The target is the CUB domain of embryonic protein UVS.2 from Xenopus laevis.

Target sequence: CGGAFYSSPKTFTSPNYPGNYTTNTNCTWTITAPAGFKVSLRITDFELEIGASCRYDYLNIYNSTLGAVMGPYCGPIDFHSAIVSKSNSMMITMNSDFSKQYKGFSATYTFV

Starting nanobody, numbered sequentially along the chain: EVQLVESGGGLVQAGGSLRLSCVASGITFSIDATAWYRQPPGNERDWVATIYEGSIKYADSVKGRFTVSRDNAKNTLYLQMNSLEPEDTATYYCWDYQNDIWGQGTLVTVSS

Predicted starting complex, target first:
Amino acid sequence: CGGAFYSSPKTFTSPNYPGNYTTNTNCTWTITAPAGFKVSLRITDFELEIGASCRYDYLNIYNSTLGAVMGPYCGPIDFHSAIVSKSNSMMITMNSDFSKQYKGFSATYTFV
Amino acid sequence: EVQLVESGGGLVQAGGSLRLSCVASGITFSIDATAWYRQPPGNERDWVATIYEGSIKYADSVKGRFTVSRDNAKNTLYLQMNSLEPEDTATYYCWDYQNDIWGQGTLVTVSS
Repeated sequence: CGGAFYSSPKTFTSPNYPGNYTTNTNCTWTITAPAGFKVSLRITDFELEIGASCRYDYLNIYNSTLGAVMGPYCGPIDFHSAIVSKSNSMMITMNSDFSKQYKGFSATYTFV
Repeated sequence: EVQLVESGGGLVQAGGSLRLSCVASGITFSIDATAWYRQPPGNERDWVATIYEGSIKYADSVKGRFTVSRDNAKNTLYLQMNSLEPEDTATYYCWDYQNDIWGQGTLVTVSS
């Protein structure tokens, strides 16, 4: 799972989406736009296992090279706005533990 | 074979103008994913401008002075450089984002 992406627009998902994602998953997606452009990510569907401080299953979004992280995200969430990177790149990580899987997520990005 | 060929460089006095051309050739090739870079003598290559799917971005150092345009019929990207300064002296390259291909470069020298 995961990947490195260089073209837009593109939709990517957690494993098995819209079926339940896999246990003990560590996925990494990297998105690199042309110089001068930024990555605009829209998460259109999201449900990961909820837990205190998202300690079980979570998604993190890194929107700068200085380690500015958005997240962790878990549970069902309606994302209403696109997330725009500060640089020309964005990294998304997903982690799942050994139990309880949900549909995961679907996301689409463009370069702006 | 995919090729990028720059032309239009030369010697110009400060305050002057030049127009560079980048002609793309190959089997199926779109100038819509192309960037201009420049390499000052003895220095690293610097990003100048990018066109991606009809959108154009400029480096802060050239914004307002340089303009990118294209002629799709000729598969040619232009860089119009106005109000040139000695700091603009460099070899100018066009770069294809999708194929990671550079042109041979065209030298621009701006005298004071």

Every structure here is computed, and each verdict rests on a predicted interface score, not on a measured affinity.

The first variant, Y52L/D100R, is superior to the starting design by the score. In the binder's CDR2, Tyr52 hydrogen-bonds to the backbone of target Ser8 and lies against Pro34, Phe37 and Phe111. Leu52 keeps only the two phenylalanines, which are natural partners for a branched hydrocarbon side chain. In CDR3, Arg100 grazes target Tyr6, whereas Asp100 has no steady contact. The binder's Tyr97 also shifts, giving up contacts with target Tyr6, Thr32 and Ala33 for a hydrogen bond to the Ala35 backbone. Neither mutation can be credited alone, but the bond to Ser8 appears dispensable. This variant becomes the template.

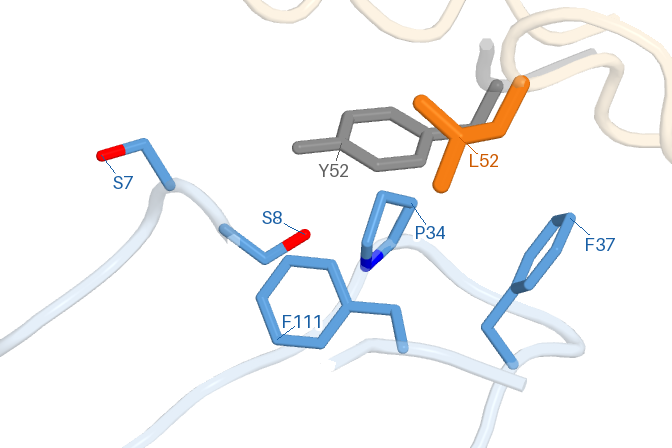
Y52L beside target Ser8, Pro34, Phe37 and Phe111, with the old side chain in gray, the new one in orange and the target in blue. In every panel, a dashed line is a polar contact in that particular model; the text follows the consensus of the predictions, so the two can differ.

Y97H scores as superior to the template. Tyr97 rests on target Pro34 and bonds to the Ala35 backbone. His97 instead hydrogen-bonds to the backbones of Tyr6 and Thr32, and nestles against both residues as well as target Ala33 and Pro34. Its smaller ring has two nitrogens capable of hydrogen bonding, which probably lets it bridge two stretches of the target. Elsewhere in the binder, Thr50 gains contact with target Pro34, and Gln98 with target Ser7. His97 is carried forward.

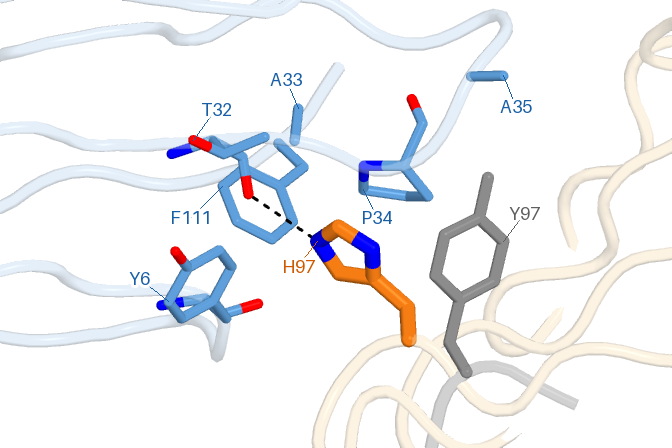
Y97H with target Tyr6, Thr32, Ala33, Pro34 and Ala35.

Next comes I31D/I56T/H97F/Q98D, which the score finds inferior. Binder positions 31 and 56 have no steady contact before or after, so the visible changes center on CDR3. Phenylalanine's side chain cannot replace histidine's hydrogen bonds, and Phe97 touches only target Pro34 and Ala35. Asp98 lacks the contact Gln98 makes with target Ser7, and the binder's Thr50 comes away from Pro34. Losing the histidine is a plausible cause, though four simultaneous mutations leave that unproven. The template stands.

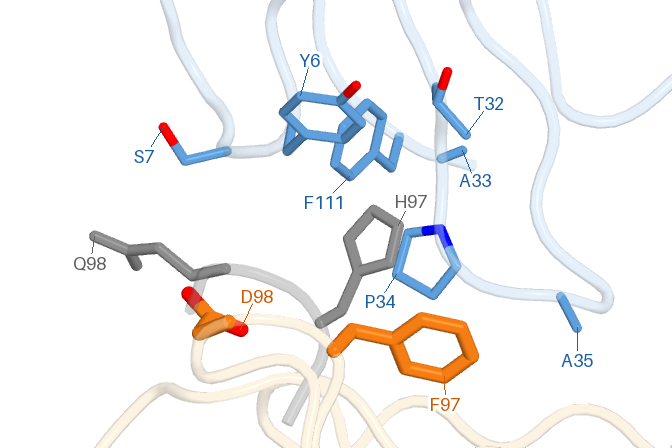
H97F and Q98D near target Tyr6, Ser7, Thr32, Ala33, Pro34 and Ala35.

With D32H/E53G/K57R/Q98D, the result is superior by the score. In CDR2, Lys57 lies against target Gly36 and Phe37. Arg57 keeps both contacts and adds a hydrogen bond to the Gly36 backbone, a good use of a guanidinium group rich in donors. Asp98, this time next to His97, both touches target Ser7 and hydrogen-bonds to it. Binder positions 32 and 53 stay out of steady contact. The two new bonds may account for the gain, and all four mutations enter the template.

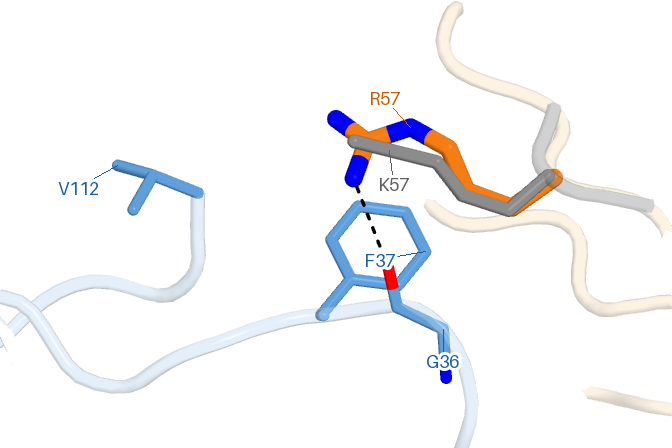
K57R alongside target Gly36, Phe37 and Val112.

R57Y on its own is far inferior by the score. Tyr57 still lies against target Gly36 and Phe37, but the bond to the Gly36 backbone disappears. The effect spreads across the binder: Thr50 loses target Pro34, and Asp98 loses its hydrogen bond to target Ser7. A rigid aromatic ring seems a poor substitute for a long, flexible, positively charged side chain here, even with a phenylalanine to rest on. Arg57 stays.

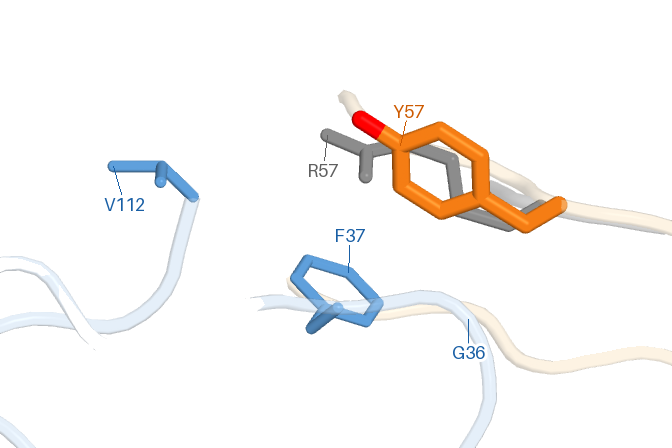
R57Y next to target Gly36, Phe37 and Val112.

The score rates S55N/R57G inferior to the template. In CDR2, Asn55 touches target Phe37 just as Ser55 does. Gly57, with no side chain, loses both the hydrogen bond to target Gly36 and the packing against Gly36 and Phe37, which is the likelier cause. The drop is smaller than with tyrosine, suggesting that an ill-suited side chain can cost more than an empty space. Neither mutation is kept.

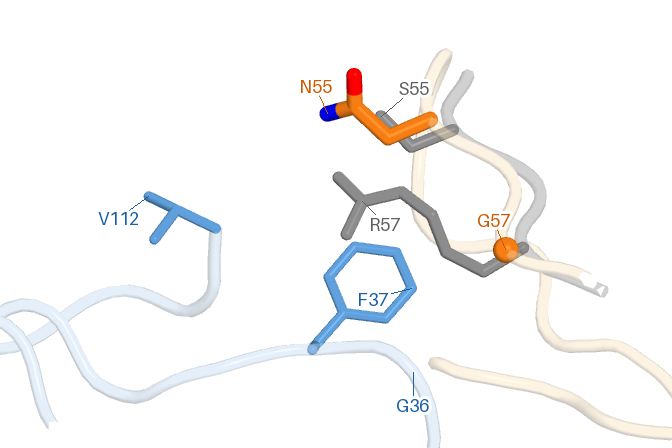
R57G and S55N with target Gly36, Phe37 and Val112.

H97K/R100Y comes out far inferior by the score. The prediction cannot place this variant on the target with confidence, so there are no new contacts to read. In the template, His97 bonds to the backbones of target Tyr6 and Thr32, and Arg100 by now rests against Tyr6. Lysine can donate hydrogen bonds, but its single terminal amine may be unable to reproduce the geometry of a histidine ring. The share owed to Tyr100 is unknown, and the template is unchanged.

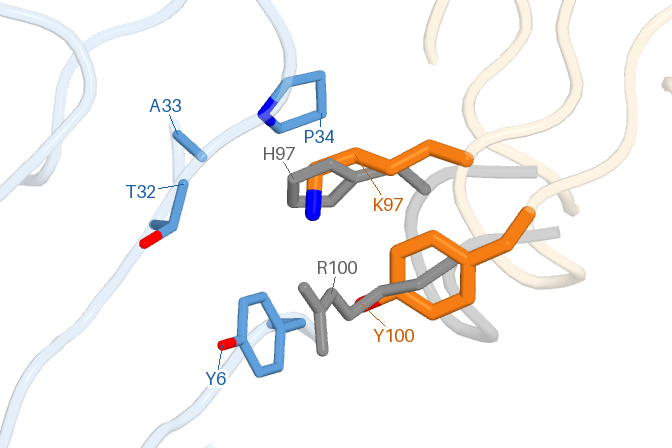
H97K and R100Y near target Tyr6, Thr32, Ala33 and Pro34.

For T50L/L52T/R57S/R100I, the score is far inferior, with no reliable binding mode. All four mutations replace contacting residues. The template's Thr50, in CDR2, sits against target Pro34 and Phe37 and bonds to the Ala35 backbone, while leucine is bulkier and has no hydroxyl. Thr52 offers the target's phenylalanines less hydrocarbon than Leu52, Ser57 lacks arginine's reach toward Gly36, and Ile100 replaces the arginine on Tyr6. Any of these could contribute, and the variant is dropped.

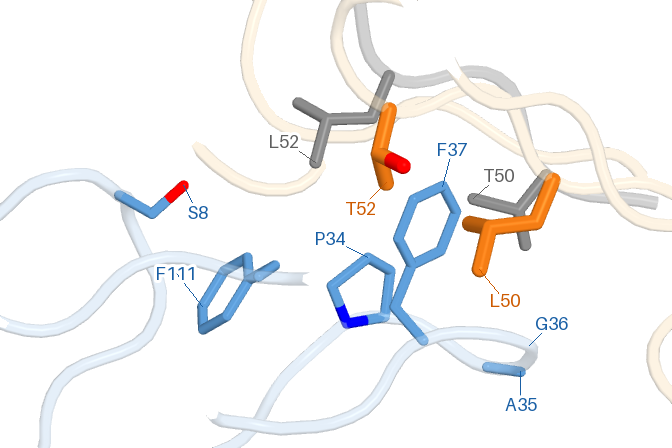
L52T and T50L, laid onto the template's pose, with target Pro34, Ala35, Gly36, Phe37 and Phe111.

The single mutation L52G is inferior by the score. Leu52 fits against target Phe37 and Phe111, while Gly52 only brushes Phe37. The binder's Asp98 also loses its packing against target Ser7. Leaving the two aromatic rings less covered probably explains the decline, and it suggests that this position needs some hydrophobic bulk. Leu52 remains.

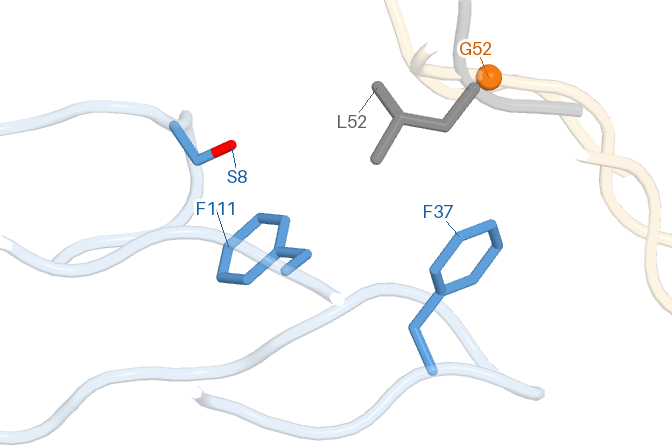
L52G beside target Ser8, Phe37 and Phe111.

F29V/I31E earns a superior score. Both positions are in the binder's CDR1, and neither has a steady contact with the target before or after. The mutations make the loop less hydrophobic and add a negative charge, which might affect its shape, but the contacts do not explain the gain. The pair joins the template.

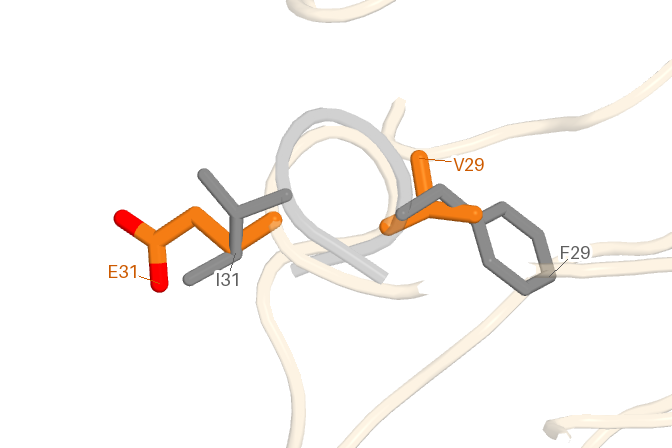
F29V and I31E, with no target residue close enough to be drawn.

By the score, R57K/R100I is inferior. Lys57 preserves the positive charge and the packing on target Gly36 and Phe37, but here it makes no hydrogen bond to the Gly36 backbone. Ile100 touches target Tyr6 as Arg100 does. The missing bond is the visible difference and may be the cause, although the loss of charge at position 100 could matter too. Both arginines are retained.

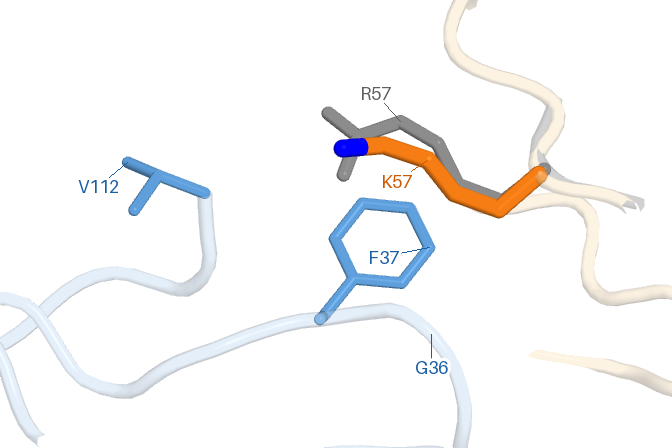
R57K with target Gly36, Phe37 and Val112.

R57Y, now made on the template carrying Val29 and Glu31, is far inferior by the score. Arg57's bond to target Gly36 and its packing on Gly36 and Phe37 give way to a prediction with no dependable placement at all. The same isolated mutation has now scored much lower on two templates, which is good evidence that the predictions prefer arginine to tyrosine here. The template holds.

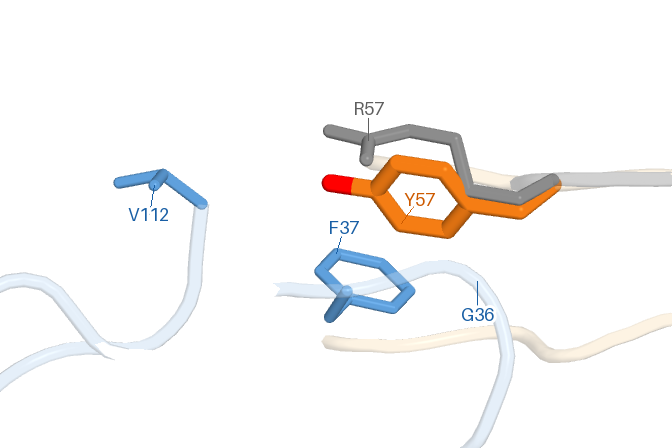
R57Y, overlaid on the template's pose, near target Gly36, Phe37 and Val112.

The pair T50Y/H97L gives a far inferior score, and its position on the target is uncertain. In the template, Thr50 and His97 both touch target Pro34, and between them they bond to the backbones of Ala35, Tyr6 and Thr32. Tyrosine may be too large for threonine's place, and leucine's side chain cannot form hydrogen bonds. Their effects cannot be separated, and neither is adopted.

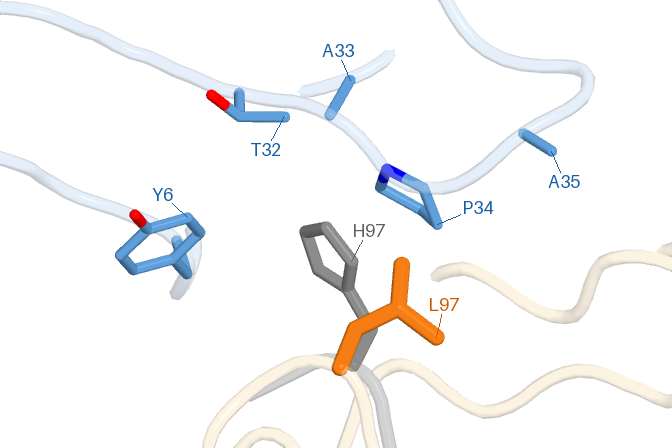
H97L, placed on the template's pose, with target Tyr6, Thr32, Ala33, Pro34 and Ala35.

A33F/R57D/H97Y/D98H is far inferior by the score and yields no trustworthy complex. The binder's Ala33, a small CDR1 residue touching target Pro34, becomes a large ring that may crowd the interface. Asp57 reverses the charge and shortens the side chain that reaches target Gly36. Tyr97 undoes an earlier gain at target Tyr6 and Thr32, and His98 removes the carboxylate beside target Ser7. With so much disturbed, no single cause stands out. The template is kept.

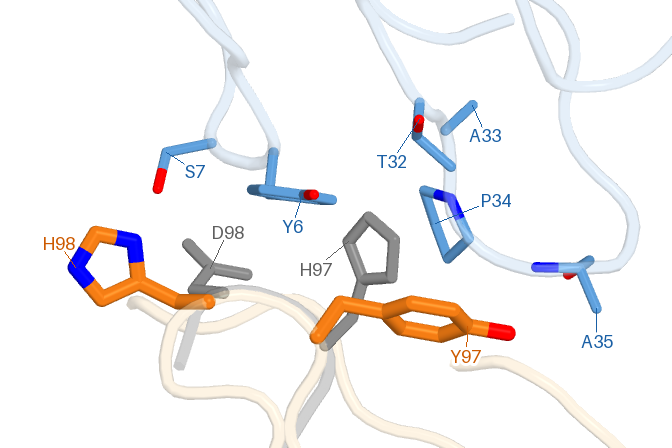
H97Y and D98H, superimposed on the template's pose, near target Tyr6, Ser7, Thr32, Ala33 and Pro34.

The score places A33S/S55P/R57K/R100S far below the template, a clearly inferior result. Much of the interface survives: the binder's Ser33 still touches target Pro34, and Pro55 still touches Phe37. Lys57 keeps its packing and this time bonds to the backbones of both target Gly36 and Val112, so such bonds alone do not secure a good score. The losses are in CDR3, where Ser100 no longer reaches target Tyr6 and Asp98 parts from Ser7 entirely. That weakened edge may explain the drop, though proline could also constrain CDR2. None of the four is carried forward.

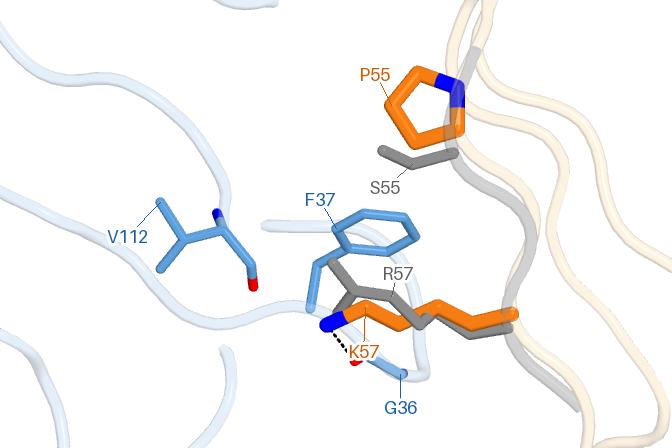
R57K and S55P with target Gly36, Phe37 and Val112.

H97F/R100D proves far inferior by the score. Phe97 lies against target Tyr6, Ala33 and Pro34, but loses Thr32 and both of histidine's backbone bonds. Asp100 has no steady contact where Arg100 touches Tyr6, and the binder's Asp98 loses target Ser7. Both variants containing Phe97 score lower, which suggests that a ring without hydrogen bonding is not enough, though neither isolates it. The template is unchanged.

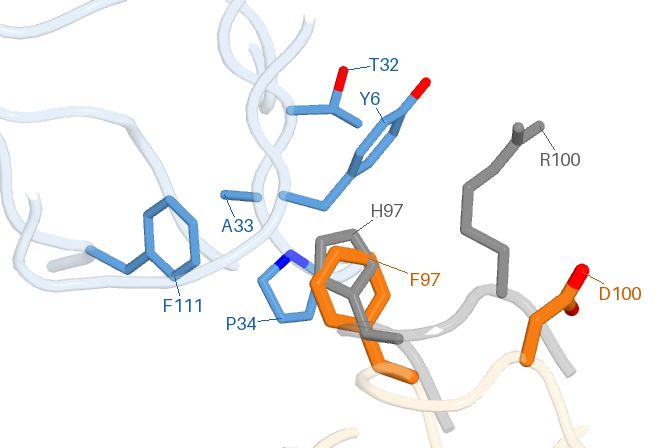
H97F and R100D near target Tyr6, Thr32, Ala33, Pro34 and Phe111.

The best design overall is the template established by F29V/I31E. Relative to the start, it carries F29V/I31E/D32H/Y52L/E53G/K57R/Y97H/Q98D/D100R. It is far superior by the score, and its interface is predicted with confidence.

Final sequence: EVQLVESGGGLVQAGGSLRLSCVASGITVSEHATAWYRQPPGNERDWVATILGGSIRYADSVKGRFTVSRDNAKNTLYLQMNSLEPEDTATYYCWDHDNRIWGQGTLVTVSS

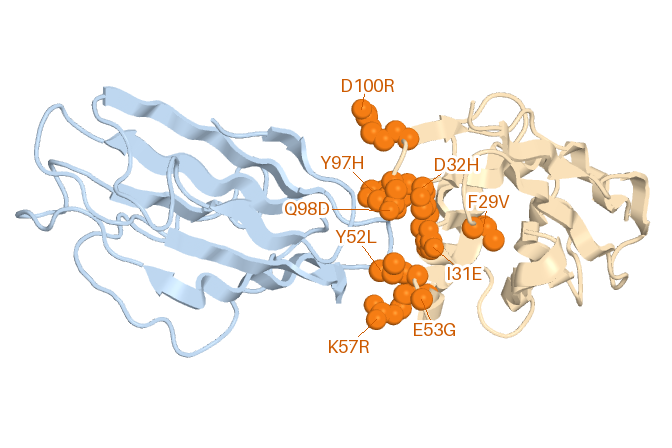
The whole final complex, with the target in pale blue, the binder in pale orange and the side chains that differ from the start as orange spheres.

On this target, the predictions favor a binder that covers the loop from Ala33 to Phe37 and the neighboring Tyr6 and Ser7, combining backbone hydrogen bonds with compact packing. Single mutations give the firmest support to three binder positions. Position 97 does best with histidine, bridging the backbones of target Tyr6 and Thr32. Position 57 does best with arginine, bonding to Gly36 while lying against Phe37. Position 52 favors a hydrophobic side chain such as leucine against Phe37 and Phe111.

The supporting positions are less certain, since they change only in combination or not at all. On the binder, the best model has a small Ala33 against target Pro34, Thr50 bonding to the Ala35 backbone, framework Trp47 over Ala35 and Gly36, and Ser55 on Phe37. Asp98 bonds to target Ser7, and a side chain long enough to reach target Tyr6, here arginine, occupies position 100. The predictions argue most directly against tyrosine at binder position 57 and glycine at 52. More tentatively, they disfavor replacing His97, enlarging binder positions 33 or 50, and shortening 57 or 100.